Target: hydrogenase maturation protease from Clostridium celatum (possibly one domain of it), MIKIFGIGNVLLSDDGIGVRIVEHLRDKLMDLNDYYKQYDEEIAVIIGENDYLYCLNNIKEDDYIIIIDATCFMIKPATVTIRNLKECDEFIEGDFIGELSTHEESFLNSVRREKNNIDGWLIGIEVSKIDYSLQLSKELSKKFNFISYSVFNKIIEIINRKLSEIGVSIK
Starting binder, a 65-residue minibinder: GKIKIFKNKDGNLVTQIDEDDGSEVFIIQDDEDIFILYNPDDKMYRKYDDDGDYIASSSDLDDLL

Backbone model:
Amino acid sequence: MIKIFGIGNVLLSDDGIGVRIVEHLRDKLMDLNDYYKQYDEEIAVIIGENDYLYCLNNIKEDDYIIIIDATCFMIKPATVTIRNLKECDEFIEGDFIGELSTHEESFLNSVRREKNNIDGWLIGIEVSKIDYSLQLSKELSKKFNFISYSVFNKIIEIINRKLSEIGVSIK
Amino acid sequence: GKIKIFKNKDGNLVTQIDEDDGSEVFIIQDDEDIFILYNPDDKMYRKYDDDGDYIASSSDLDDLL
């Protein structure tokens, strides 16, 4: 099963972007699940927020996971990136948010430690600002719809890549 | 369905999303994604880059794909 996780803290501005995107896309992701049934793929959506134990308990040995989370790569804000979980050369150390430290390791690192050899991808959205706020930064809010469509397209790209690797052709 | 995936004449993957209100979204998968939004009120397709900046518009989708 393909499992898509919305990760982040919605109380901390842009750190909540992964949750907000997955909530926004939920109905479209259900339509995507219906589309991929013809290829024997099933998609589930998990709104995990920052409850990493809940998320880890939803991962089975044969699952293929897609993590949608905020990144702090020091690149242009709102940039959407993808990274394969098995080919990530660097640990992404904990969610650090200025002096508002969560001090916890990232969900990606928790998965790599606790769910050895799980296959999948990170879809990262670069933050502009982290602070105590229920609101995204102005920059991410302005681009939210385009970010959401870009993430949706990255999900399709990842699934199509998975299918291609097992010899299934998208018509 | 509400989602269709096909290739354009250049061989790029295109995802079509049909909304309940009659609007449509097309995402052309390239080095940088290209977005086409259909507004059913004026029946115009509008093309945007991955930053959301306007590129072009047409009443004919094939002009933009």
Every structure and every effect described here is computed by predictive modelling; none of it has been measured.

The first design carries the mutation Q29Y and is a poorer predicted binder than the starting design, which remains the current lead. Gln29 sits in a binder loop, where it packs against Glu157 of the target. With Tyr29 the model settles on no confident placement, so the new contacts cannot be read. A plausible reason is that the bulky aromatic ring is harder to fit beside this charged residue than the slimmer, polar Gln.

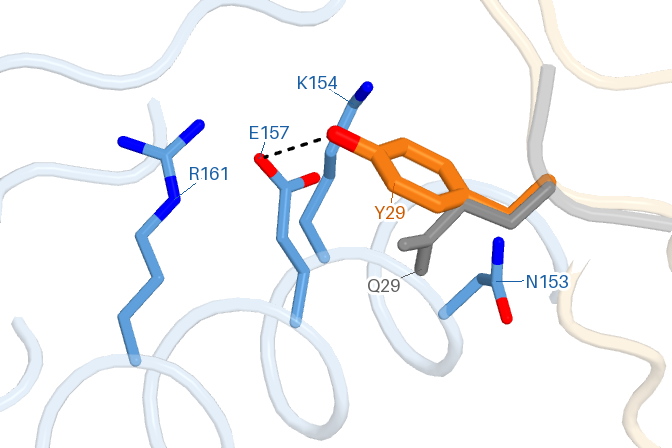
Q29Y in close-up, with the old binder side chain in gray, the new one in orange, and target residues Asn153, Lys154, Glu157 and Arg161 in blue. In every panel, a dashed line is a polar contact in that particular model; the discussion ignores those that don't recur across predictions.

I5K changes a residue on the binder's first strand. The mutation is predicted to weaken binding, and the current lead stays in place. Ile5 packs on the target's Tyr35 and Ile156, a largely hydrophobic pairing. Lys5 has no reliably modelled position. The likely problem is charge: Lys puts a positive group where the old side chain offered only greasy surface.

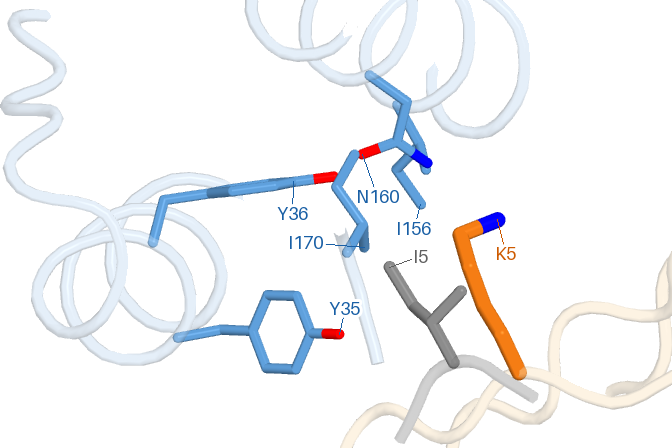
I5K in close-up, with target residues Tyr35, Tyr36, Ile156, Asn160 and Ile170.

In the following design the mutation is D53E, in a binder loop. The modelled interface neither improves nor deteriorates noticeably, and the current lead is kept. Asp53 has no steady contact with the target, and neither does Glu53. The two side chains carry the same negative charge and differ by one carbon in length, so a neutral result is unsurprising at a position that does not touch the target.

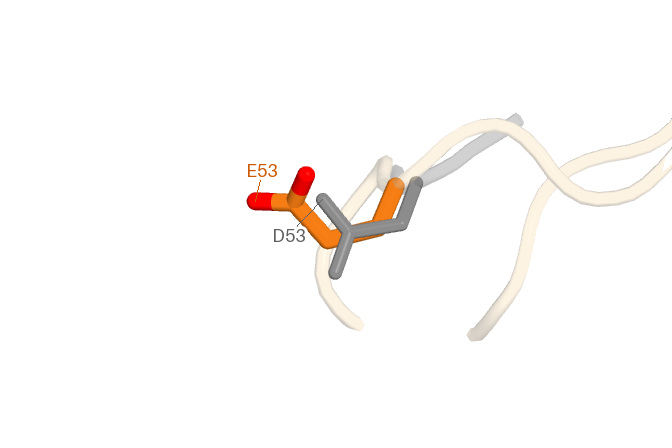
D53E in close-up, with no target residue near enough to be drawn.

Position 5 is changed again, this time by I5M. This design is a far better predicted binder and becomes the current lead. Met5 keeps the contacts of Ile5 with Tyr35 and Ile156 of the target and adds Tyr36. Elsewhere on the binder, Ile3 now also packs on Tyr35, and Gln29 hydrogen-bonds to and packs on Asn153, while Ile17 gives up its contact with Tyr149. Met is as uncharged as Ile but longer and more flexible, which probably helps it reach across both tyrosines.

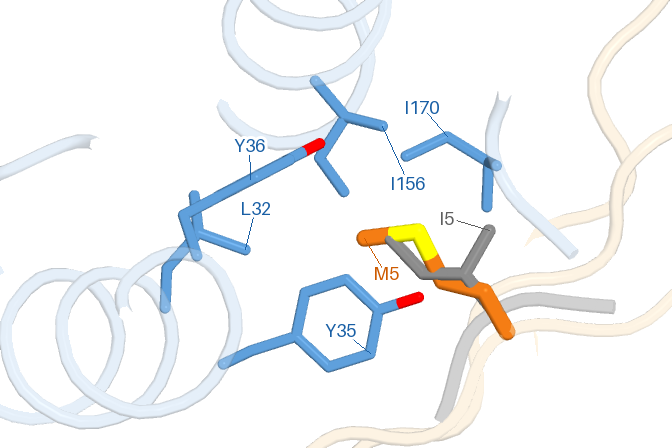
I5M in close-up, with target residues Leu32, Tyr35, Tyr36, Ile156 and Ile170.

D33P replaces a loop residue whose side chain hydrogen-bonds to the target's Asn153. Binding is predicted to be about as strong as before, so the mutation is not carried forward. Pro33 cannot make that side-chain hydrogen bond and only grazes Ser150 and Asn153. Losing a visible contact at no computed cost suggests that this hydrogen bond contributes little, although the contacts alone do not show what makes up for it.

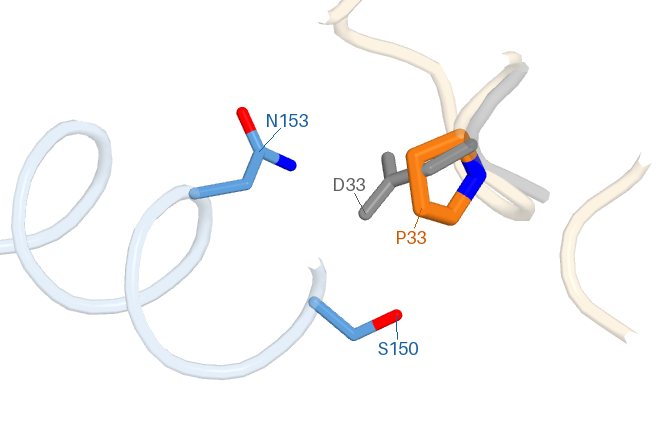
D33P in close-up, with target residues Ser150 and Asn153.

V25Y/I27R alters two neighboring positions on the binder's third strand. The pair is computed to be strongly unfavorable, and the current lead stands. Val25 packs on Tyr149 of the target, and Ile27 packs on Tyr149 and Asn153. Neither replacement has a trustworthy modelled position. Tyr is much larger than Val, and Arg brings charge as well as length to a spot served by a compact hydrophobic residue; either could be disruptive, and the pair does not reveal which matters more.

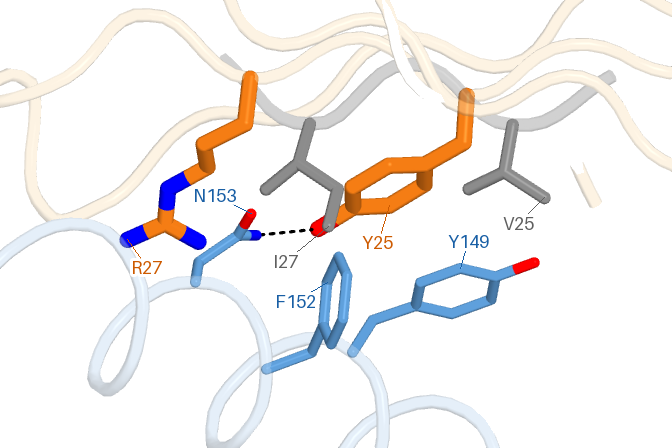
V25Y and I27R in close-up, with target residues Tyr149, Phe152 and Asn153.

K2E/M5L changes two positions on the first strand. The modelled interface deteriorates sharply, and the lead is unchanged. Lys2 packs on the target's Asp31, while Met5 covers Tyr35, Tyr36 and Ile156. The new side chains are not placed with confidence. Glu2 would put a negative charge near the negative Asp31, a likely source of repulsion, but Leu5 is also shorter than Met5, and the damage cannot be assigned to either mutation.

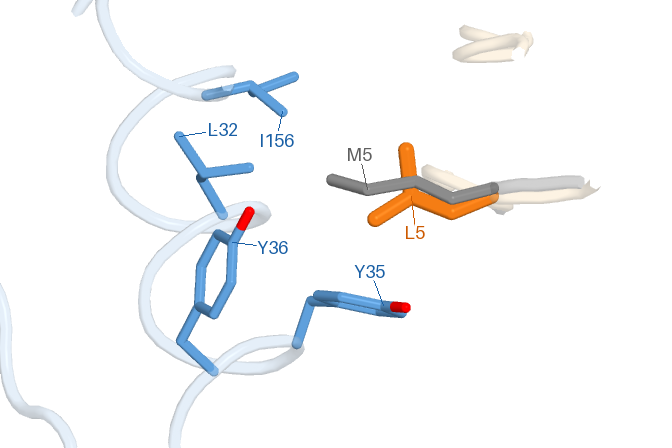
M5L in close-up, with target residues Leu32, Tyr35, Tyr36 and Ile156.

G1S/E19Y pairs a change at the binder's first residue with one on its second strand. The design is a better predicted binder and is taken forward as the current lead. Residue 1 has no steady contact with the target as either Gly or Ser. Glu19 forms a salt bridge with the target's Lys28; Tyr19 gives that up and packs on Lys28 instead, while the backbone of the binder's Asp18 gains a hydrogen bond to the same lysine. An aromatic ring can lie well against a lysine side chain, which may explain the gain, but the two mutations are not tested separately.

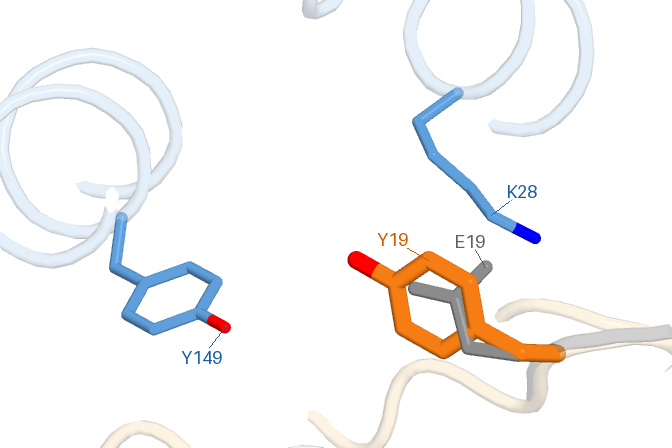
E19Y in close-up, with target residues Lys28 and Tyr149.

With Y48F, on the fifth strand, the design is predicted to bind about as well as the current lead, which is retained. Tyr48 packs on Phe146 of the target, and Phe48 does the same. The mutation removes only a hydroxyl group and keeps the aromatic ring, so the ring appears to be the part that counts here.

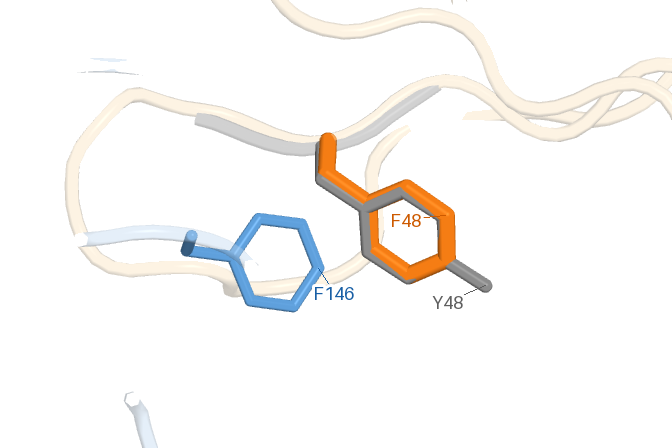
Y48F in close-up, with target residue Phe146.

I17Q/D51Q puts Gln at two separate places, one on the second strand and one in a loop. Binding is predicted to weaken greatly, and neither mutation is kept. Ile17 packs on Lys28 and Phe152 of the target, and Asp51 forms salt bridges with Lys76 and Lys143. Neither Gln has a dependable modelled position. The design swaps a hydrophobic side chain for a polar one and also removes a negative charge that faces two lysines. Both are plausible losses, and their shares remain unknown.

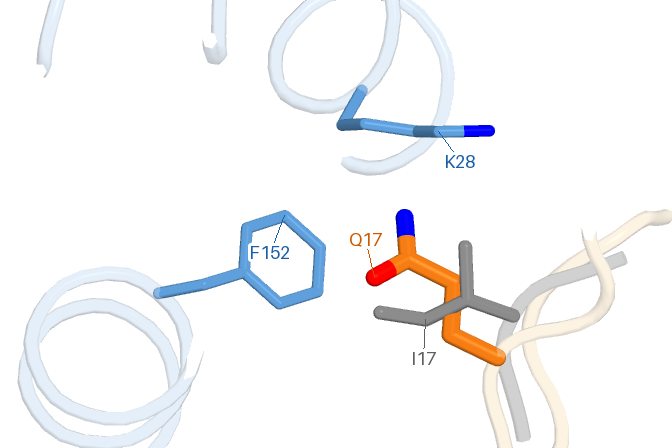
I17Q in close-up, with target residues Lys28 and Phe152.

D50A changes the loop residue just before Asp51. Its computed effect is negligible, and the current lead stays. Asp50 makes no steady contact with the target, nor does Ala50. Removing its charge evidently matters little in the model, in keeping with a side chain that takes no direct part in the interface.

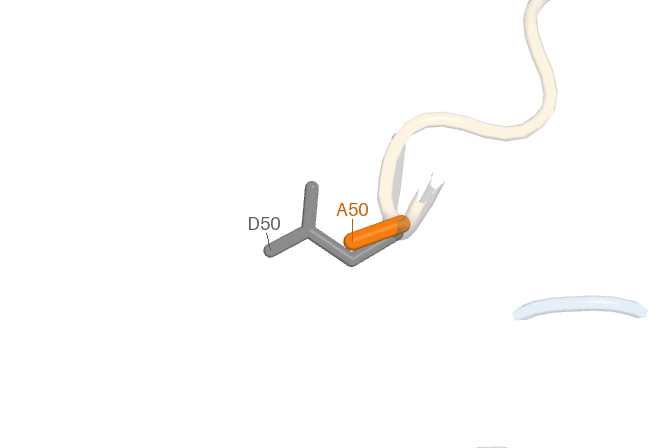
D50A in close-up, with no target residue near enough to be drawn.

L37E, on the fourth strand, is computed to be favorable, and the design becomes the current lead. In the previous lead, Leu37 makes only marginal contact with the target's Phe146 and Tyr149. Glu37 packs on Tyr149 and hydrogen-bonds to it. The gain probably comes from giving the polar hydroxyl of this tyrosine a partner, something a Leu side chain cannot do.

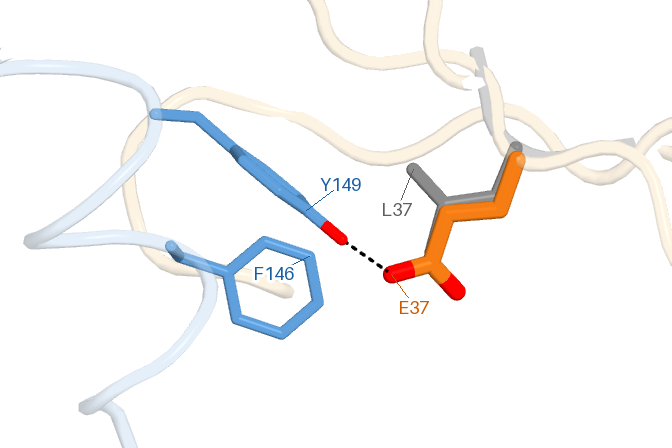
L37E in close-up, with target residues Phe146 and Tyr149.

F6Y adds a hydroxyl group to an aromatic residue on the first strand. The prediction is essentially unchanged, and the mutation is not adopted. Phe6 has only a faint contact with the target's Lys171, and Tyr6 has no steady one. With so little contact to lose, a small change in polarity has little to act on.

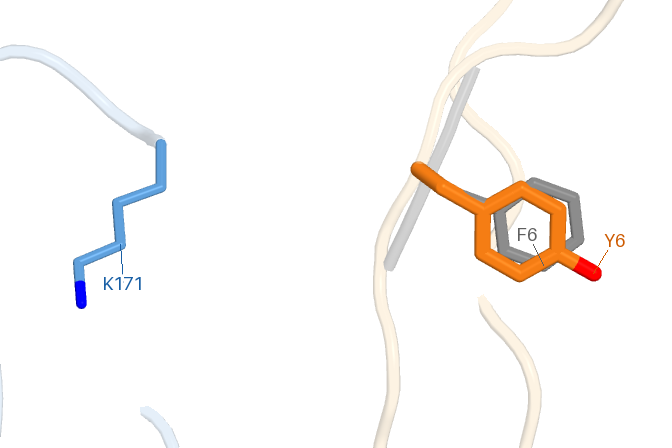
F6Y in close-up, with target residue Lys171.

S1V returns to the binder's first residue. This design is a far poorer predicted binder, and Ser1 stays in the current lead. Ser1 has no steady contact with the target, and Val1 is not confidently placed. The contacts therefore offer no explanation for so large a drop. Val is more hydrophobic than Ser, but whether that is the cause cannot be told from the model.

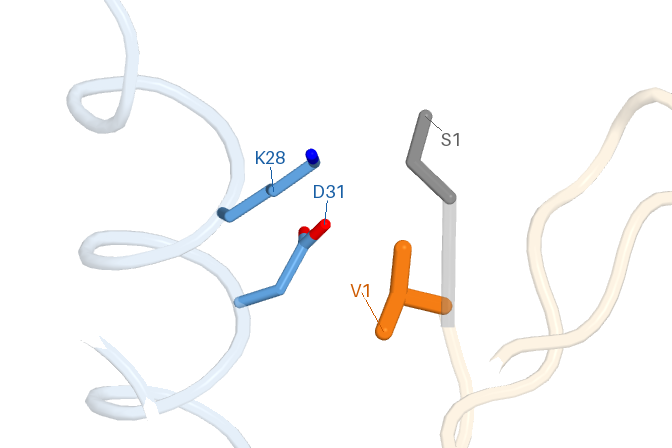
S1V in close-up, with target residues Lys28 and Asp31.

T15A trims a side chain on the second strand. The modelled interface deteriorates, so Thr15 is retained. Thr15 packs on Ile156 of the target, whereas Ala15 scarcely reaches it. Ala is smaller, and the lost packing is the likeliest reason for the weaker prediction.

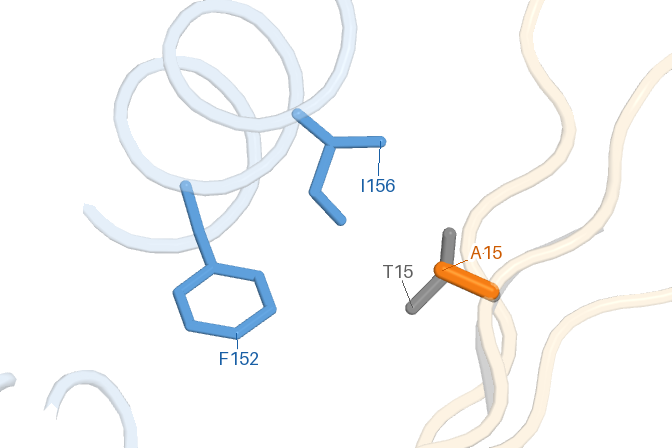
T15A in close-up, with target residues Phe152 and Ile156.

E37D keeps the negative charge at position 37 but shortens the side chain by one carbon. The mutation is predicted to weaken binding, and Glu37 remains in the current lead. Glu37 packs on and hydrogen-bonds to the target's Tyr149; Asp37 has no steady contact. Ile17 and Tyr19 of the binder pick up contacts with Tyr149, but the backbone hydrogen bond from Met5 to the target's Lys171 disappears. Reach, not charge alone, seems to matter at this position.

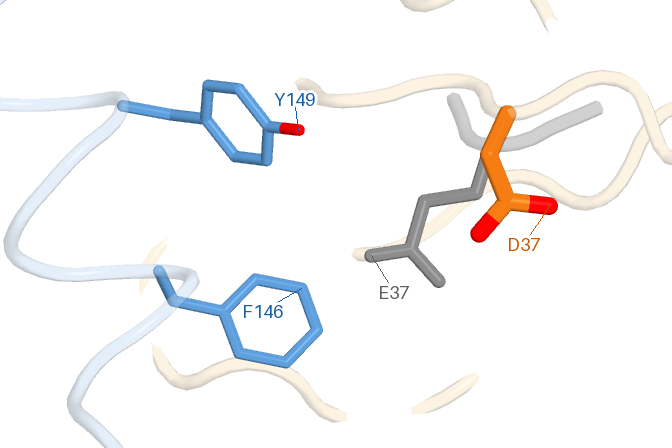
E37D in close-up, with target residues Phe146 and Tyr149.

I3N places a polar side chain on the first strand. It is computed to be highly unfavorable, and the current lead does not change. Ile3 packs on four target residues: Asp31, Leu32, Tyr35 and Phe152. Asn3 has no confident placement. Most of that surface is hydrophobic or aromatic, so a polar amide is probably a poor substitute for Ile.

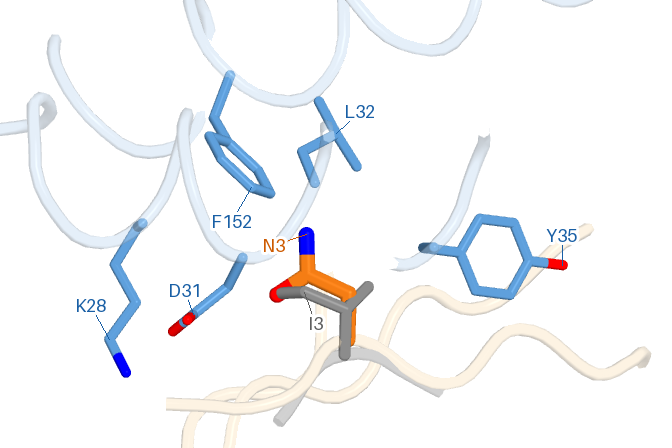
I3N in close-up, laid onto the earlier design's pose, with target residues Lys28, Asp31, Leu32, Tyr35 and Phe152.

F35L/D51Y combines a fourth-strand change with one in the loop at position 51. The design is predicted to bind far more weakly, and the current lead is kept. Phe35 packs on the target's Phe146, Tyr149 and Ser150; Leu35 keeps the first two but loses Ser150. Asp51 bridges Lys76 and Lys143, whereas Tyr51 packs on Lys76 and reaches Lys143 only through a backbone hydrogen bond. Three hydrogen bonds elsewhere also vanish, including that of Glu37 to Tyr149, despite some new contacts. Loss of the aromatic ring and loss of the negative charge are both reasonable suspects, and the pair does not separate them.

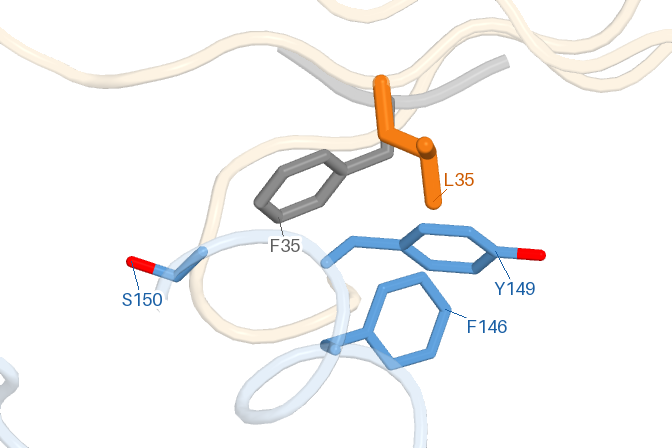
F35L in close-up, with target residues Phe146, Tyr149 and Ser150.

The overall best is therefore the design that carries G1S, I5M, E19Y and L37E, a far better predicted binder than the starting design.
Best design: SKIKMFKNKDGNLVTQIDYDDGSEVFIIQDDEDIFIEYNPDDKMYRKYDDDGDYIASSSDLDDLL

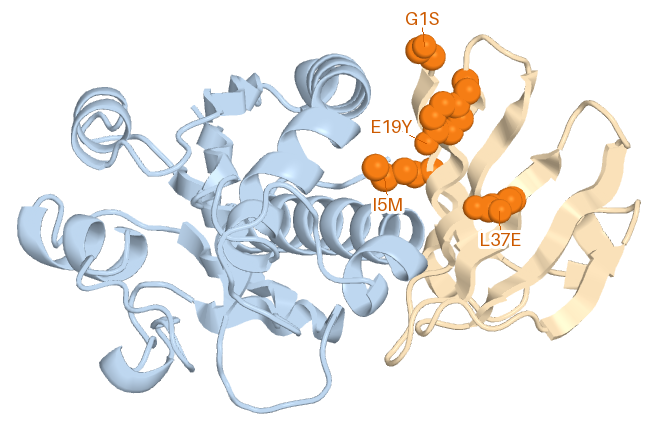
The whole complex, with the target in pale blue, the binder in pale orange, and the side chains that differ from the starting design as orange spheres.

What the predictions favor is a hydrophobic center with polar and charged contacts around it. On the binder's first strand, position 3 needs a hydrophobic side chain such as Ile against Leu32, Tyr35 and Phe152, and Asn is strongly disfavored. Position 5 favors Met, which spans Tyr35, Tyr36 and Ile156; Ile is weaker, Lys weaker still, and Leu is doubtful because it was tried only together with K2E. Position 15 needs more bulk than Ala to pack on Ile156.

Around Lys28, Tyr19 is part of an improved design, though it arrived with G1S. Toward Tyr149, position 37 wants a side chain that is both polar and long enough: Glu does better than either Leu or Asp. Position 48 needs an aromatic ring for Phe146, with or without the hydroxyl. In the loop at position 29, Gln is preferred to Tyr.

Other lessons are less certain because the mutations came in pairs. It seems prudent to keep small hydrophobic residues at 25 and 27, Ile at 17, Phe at 35, and a negative charge at 51 facing Lys76 and Lys143. Positions 6, 33, 50 and 53 tolerate the single changes tried there. Position 1 deserves caution: it touches nothing steadily, yet Val there is predicted to be very costly. Above all, the predictions advise against placing polar or charged side chains in the hydrophobic center, and against shortening side chains that already reach their target residues.